# Fitting a minibinder to a bacterial DUF559 protein

A tyrosine marks this site on a bacterial DUF559 domain-containing protein, sitting on a strand beside a helix rich in leucine and glutamate.

Target sequence: MPKITNRVRDMRKHATKAEDILWQAIRGSKLGEKFIRQKPFTFEYNEVQRTFIADFYCSKAKLIIEVDGHIHDDQKEYDELRTEIIKLLGMKVIRFTNEQVINDIEKVKQVIKEYLGTT

Starting minibinder, 80 residues: QISNPRYYLRLYLEEFSRELKEFMIRFIEKEYAGREEKIIAEQVGDNSLRIYKKSGGPLSLEQAAEAVRKAREAKKIYNQ

Modelled complex:
Amino acid sequence: MPKITNRVRDMRKHATKAEDILWQAIRGSKLGEKFIRQKPFTFEYNEVQRTFIADFYCSKAKLIIEVDGHIHDDQKEYDELRTEIIKLLGMKVIRFTNEQVINDIEKVKQVIKEYLGTT
Amino acid sequence: QISNPRYYLRLYLEEFSRELKEFMIRFIEKEYAGREEKIIAEQVGDNSLRIYKKSGGPLSLEQAAEAVRKAREAKKIYNQ
């Protein structure tokens, strides 16, 4: 079995909690537009198929929301690929830390509303 | 031109309308027809678009992204 330290377990708990808090704040079109949770995007580059999963996605606004509390190793090359694919699909990404979502959800909601209201 | 390129970007475009996909294919073919680095876009199956160089040579993600962005910007202007 894999060993999980108390610090790793706490980071996972905060990441799950933050994602749940944000979902409860935006689900049911509470901010005026519909979001989908855990939206997959698939592409293939030079015979290698890859999928990234957006934490939250609004199709009408072309908006991805990510909650980044990272408990995994950083993959710089993968992040660059993901960024380019998001750009070419015409999508915008906004990111919040777990701390921002847990401790300041009202400001997080305000920022999201601004992106939903822009053209 | 090339039936099975090794170097390509393939996008699964459930978010793109059929009209947008068709426009992108034609635009990219026309835009890059006279260039040294000819880029082709083609539909693969019902739900994907594949972008590659006519030469079959390596395609950077930046090259593929530029072609797609140009096509999308051109479609936006065409619809105005």

All structures here are modelled, so every effect on binding is a prediction rather than a measurement.

At the start, the binder's first strand and preceding loop pair with target Glu44 and Asn46, while its second helix meets target Tyr45, Leu81 and Leu88. Each design is made from, and compared with, the best so far, called the reference. Residues are the binder's unless assigned to the target.

## Y7N+Y8N+L9K

What if two loop tyrosines become asparagines and the next leucine becomes lysine?

Result: The design ranks far worse. In the reference, Tyr8 hydrogen-bonds to target Glu44, and Leu9 rests against target Tyr45 and Ile85. The variant cannot be placed reliably. Lysine may suit that hydrophobic patch poorly, but no mutation is isolated.

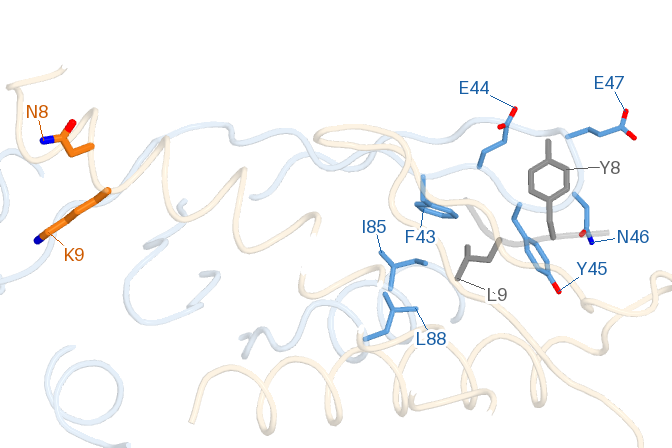
Y8N+L9K overlaid on the earlier pose, with old side chains gray, new ones orange, and target residues, including Glu44, Tyr45 and Ile85, blue. Throughout, dashed lines are the polar contacts of just the one model drawn; the discussion ignores those that don't recur across predictions.

## L61F

How does phenylalanine compare with leucine in the second helix?

Result: Predicted binding is far stronger, and this becomes the reference. Leu61 touches target Tyr45, Leu81 and Glu84; Phe61 lies against target Glu77, Tyr78 and Leu81, keeping the backbone hydrogen bond to target Tyr45. The whole binder shifts, so the gain may reflect its new seating as much as the ring.

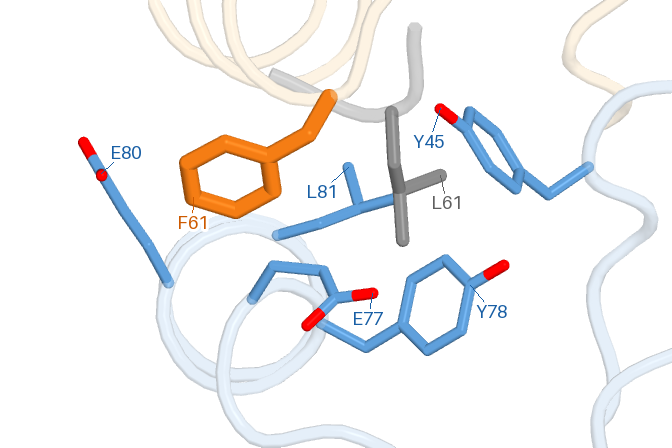
L61F near target Tyr45, Glu77 and Tyr78, with the old binder overlaid on the new pose.

## F61M+A64Q+R69K

What do methionine, glutamine and lysine do along that helix?

Result: This is a far poorer predicted binder. Met61 loses the backbone hydrogen bond to target Tyr45, and Lys69 lacks arginine's salt bridges to target Glu80 and Glu84. Gln64 puts a larger, polar group against target Tyr45 and Leu81. Any of these could contribute.

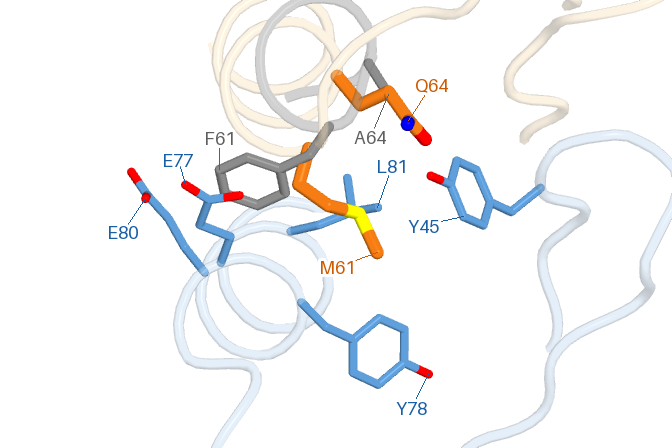
F61M+A64Q beside target Tyr45, Tyr78 and Leu81.

## Y7G+L11D+L59E

What follows when glycine and two acids enter the loops and first strand?

Result: Predicted binding is far weaker, with no dependable pose. Reference Tyr7 contacts target Asn46 and Glu47, Leu11 covers target Ile85, and Leu59's backbone bonds to target Tyr45 and Asn46. Burying aspartate against isoleucine is one plausible cost.

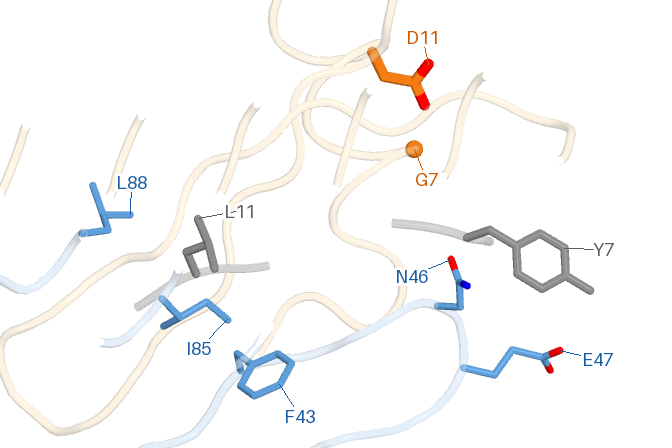
Y7G+L11D overlaid on the earlier pose, near target Asn46, Glu47 and Ile85.

## Y7K+F61Y+V68Y

How does a loop lysine fare alongside two helix tyrosines?

Result: It ranks far worse. Lys7 forms a salt bridge with target Glu47, Tyr61 hydrogen-bonds to target Arg50, and Tyr68 reaches target Leu81. However, Tyr12 loses contacts with target Thr42, Phe43 and Glu44, suggesting that the additions disturb the strand.

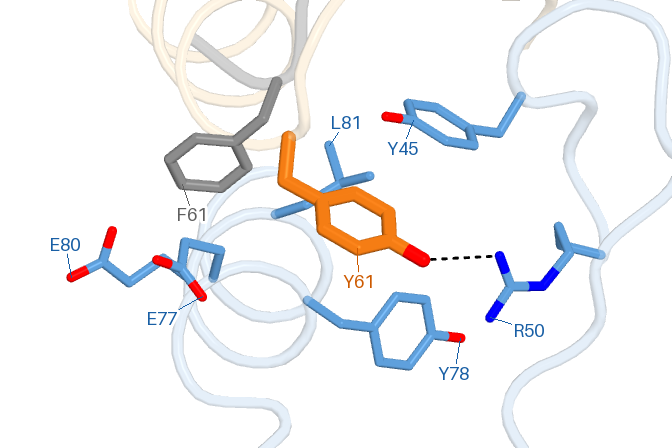
F61Y among target Tyr45, Arg50 and Tyr78.

## Y8A

What happens when loop Tyr8 is trimmed to alanine?

Result: The modelled interaction gets far weaker. Backbone pairing with target Asn46 survives, but the packing and hydrogen bond against target Glu44 disappear. The ring and its hydroxyl probably help anchor this loop.

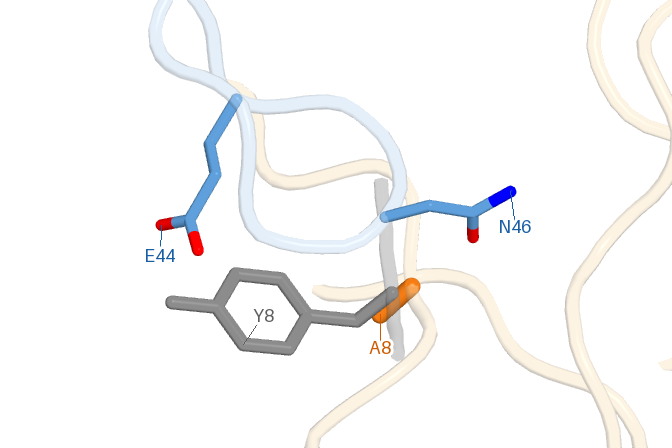
Y8A beside target Glu44 and Asn46.

## A64I

What does a branched side chain do at helix position 64?

Result: The design is predicted to bind far worse. Isoleucine touches target Tyr45 and Leu81, just as alanine does, while Leu59 loses its backbone bond to target Asn46. The extra bulk may wedge a close fit apart.

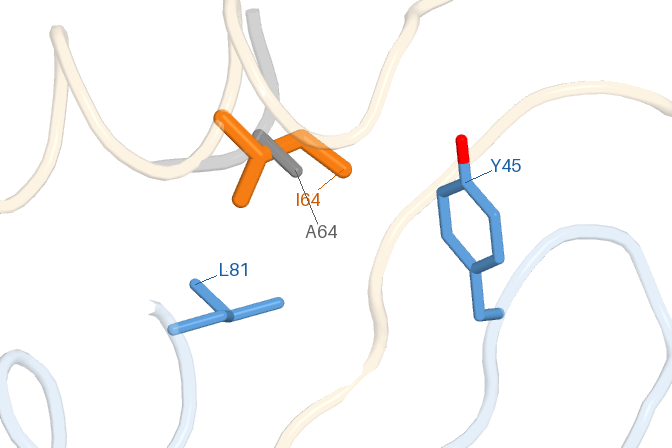
A64I against target Tyr45 and Leu81.

## E15D

Does the length of this loop acid matter?

Result: Predicted binding is about the same, and the reference stays. Asp15 keeps a hydrogen bond to target Ser59 and trades a salt bridge with target Lys62 for a hydrogen bond to target Tyr57, apparently an even exchange.

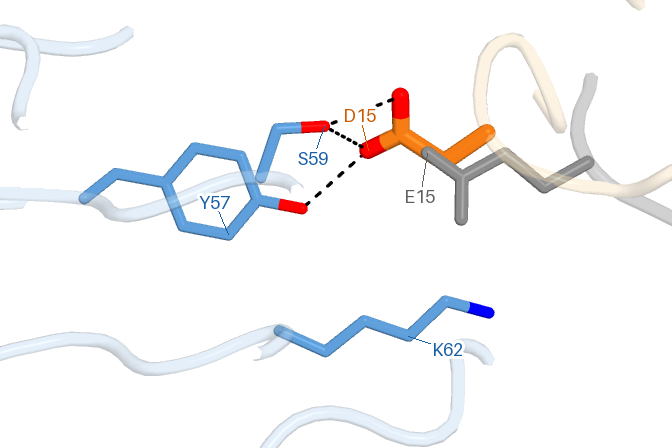
E15D near target Tyr57, Ser59 and Lys62.

## Y8R

How does a positive charge compare with tyrosine at position 8?

Result: The design ranks worse. Arg8 makes a salt bridge with target Glu44 but loses tyrosine's packing there. The binder shifts, and Arg6 loses its bridge to target Glu47. Charge pairing seems an incomplete substitute for the ring.

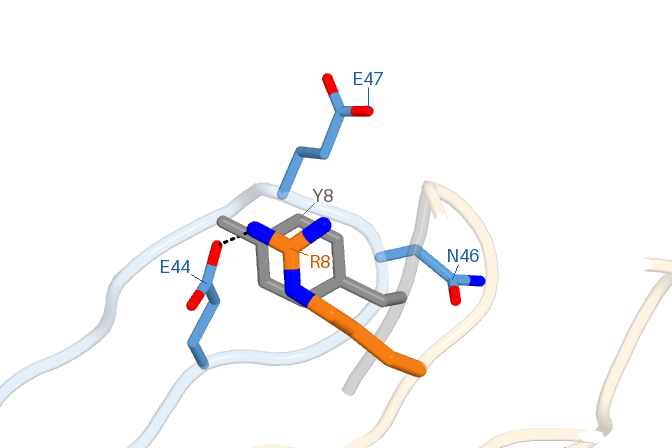
Y8R beside target Glu44, Asn46 and Glu47.

## S3A+R6K+A71L

What comes of two early loop mutations and a helix leucine?

Result: This is a better predicted binder, and all three mutations join the reference. Position 3 still has no lasting contact. Lys6 keeps the salt bridge to target Glu47 and adds packing, while Leu71 may cover target Leu88 more fully than alanine. Their contributions are not separated here.

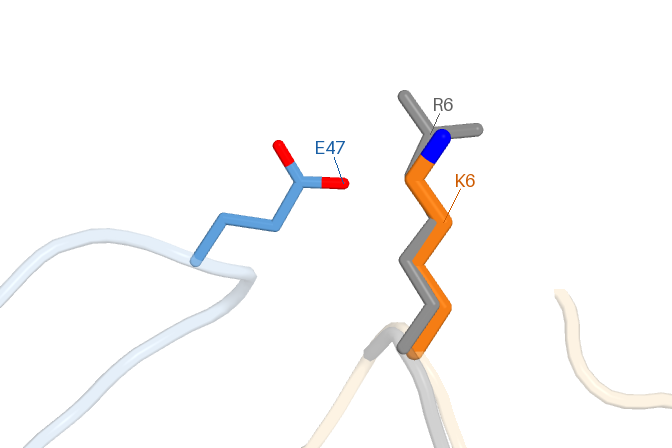
R6K beside target Glu47.

## K6R

What if position 6 alone returns to arginine?

Result: The ranking is essentially unchanged, so Lys6 stays. Both side chains lie against target Glu47 and pair with its charge. The preceding gain therefore probably comes from S3A, A71L or both.

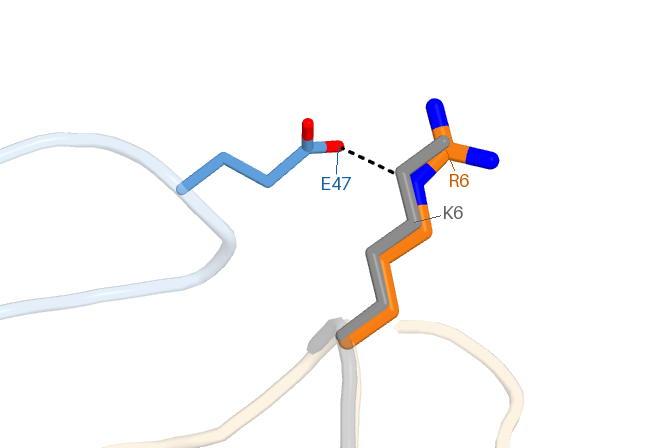
K6R beside target Glu47.

## Y12R+F61M+A64I

How does a strand arginine combine with methionine and isoleucine in the helix?

Result: Predicted binding is far weaker. Tyr12's contacts with target Phe43 and Glu44 give way to an arginine that only grazes the target, and Met61 loses touch with target Glu77. A64I, already costly alone, may explain part of the drop.

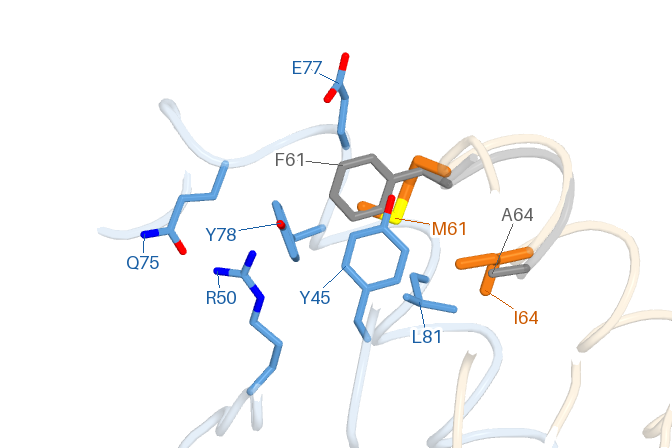
F61M+A64I near target Tyr45, Tyr78 and Leu81.

## V68Y

What does tyrosine do by itself at helix position 68?

Result: The modelled interaction gets weaker. Valine touches target Glu84, Ile85 and Leu88; tyrosine exchanges the last for target Leu81. Arg10 also loses its salt bridge to target Glu44, so the large ring may unsettle the strand.

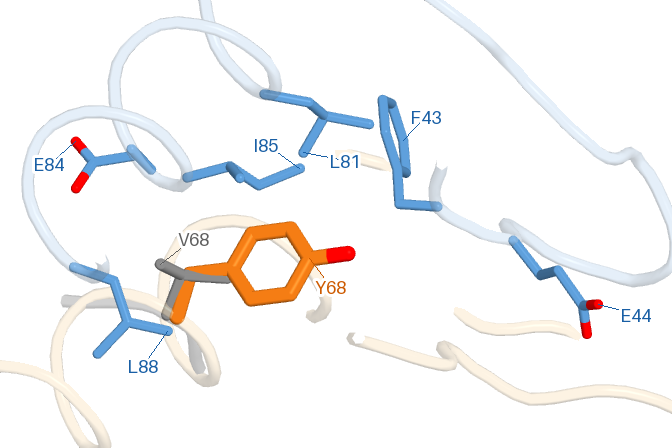
V68Y among target Leu81, Glu84, Ile85 and Leu88.

## K53P+S60T+F61L

What if leucine returns at 61, with a third-strand proline and a loop threonine?

Result: The design ranks about the same and is not kept. Position 53 makes no consistent contact, and position 60 still just brushes target Tyr45. Leu61 loses target Leu81 but retains target Tyr45, Glu77 and Tyr78, suggesting that this seating can persist without the ring.

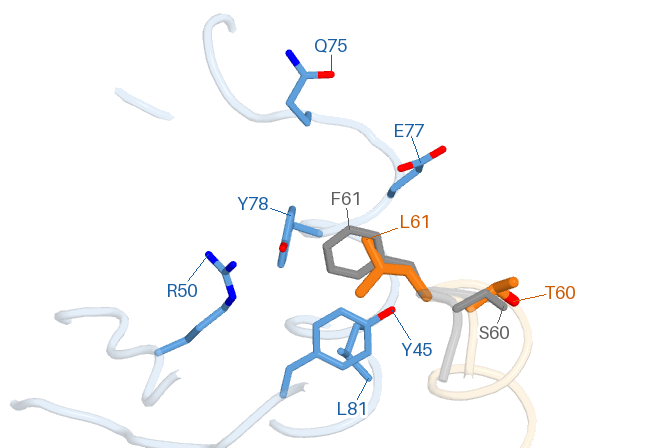
S60T+F61L near target Tyr45, Glu77 and Tyr78.

## V68I

Does one extra carbon at position 68 matter?

Result: Predicted binding holds roughly level, and Val68 remains. Isoleucine meets the same target residues, Glu84, Ile85 and Leu88, so its similar branched shape appears to fit.

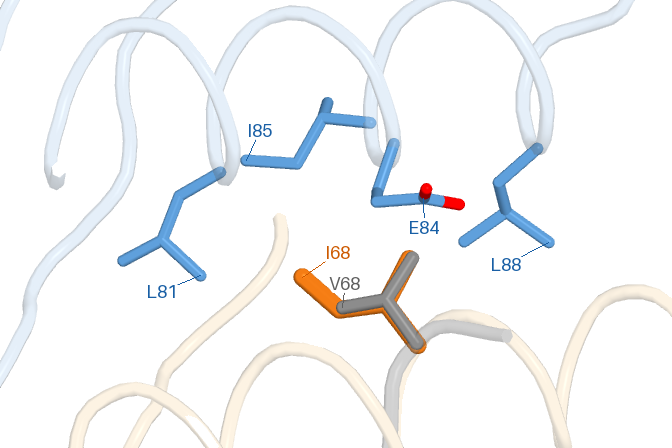
V68I against target Glu84, Ile85 and Leu88.

## F61Q

How does a polar amide compare with the ring at 61?

Result: It is predicted to bind about as well, and the reference stands. Gln61 gives up packing against target Tyr45, Tyr78 and Leu81 but keeps its backbone bond to target Tyr45. A new hydrogen bond to the backbone of target Glu77 may compensate.

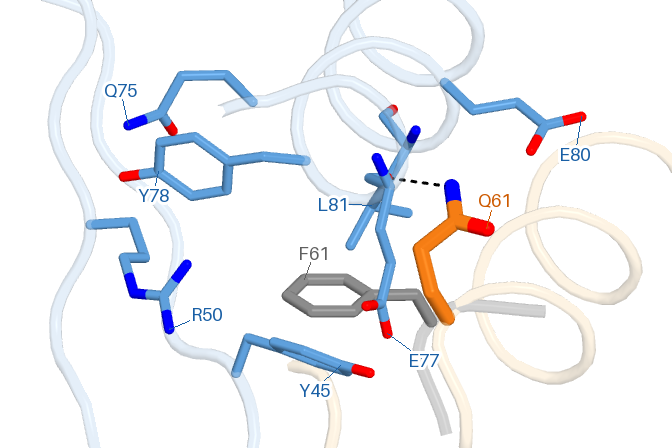
F61Q near target Tyr45, Glu77 and Tyr78.

## What this target wants

The best design carries S3A+R6K+L61F+A71L and ranks far better than the start, with a confidently predicted interface.

Final sequence: QIANPKYYLRLYLEEFSRELKEFMIRFIEKEYAGREEKIIAEQVGDNSLRIYKKSGGPLSFEQAAEAVRKLREAKKIYNQ

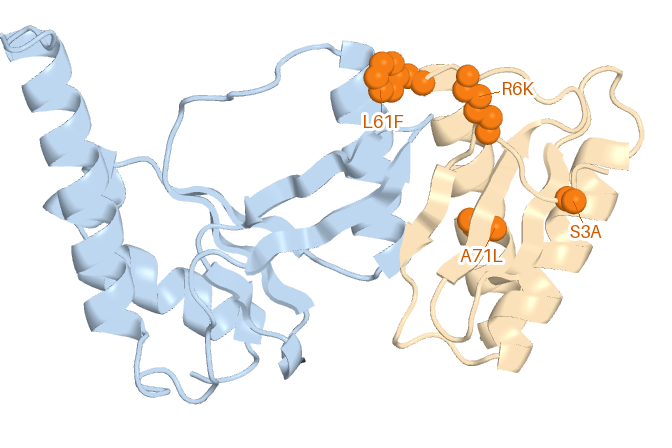
The final complex, with the target pale blue, the binder pale orange and side chains that differ from the start as orange spheres.

Along the target's strand and loop, the predictions favor backbone pairing through Tyr8 and Arg10, tyrosine at 8 against target Glu44, and lysine or arginine at 6 facing target Glu47. Leu9, Leu11 and Tyr12 look worth keeping, although they change only in combinations. Either acid serves at 15.

Along the target's helix, they favor small alanine at 64 and valine or isoleucine at 68. Leu71 against target Leu88 and Arg69 against target Glu80 and Glu84 plausibly help, though neither is isolated. Phenylalanine at 61 brings a large predicted gain, yet glutamine and, with other mutations, leucine later match it; all three then reach target Glu77 and keep the backbone bond to target Tyr45.

The predictions argue against bulk at 64, tyrosine at 68, removing the ring at 8 and, less certainly, charges at 9 and 11. Weigh every new contact against those lost elsewhere.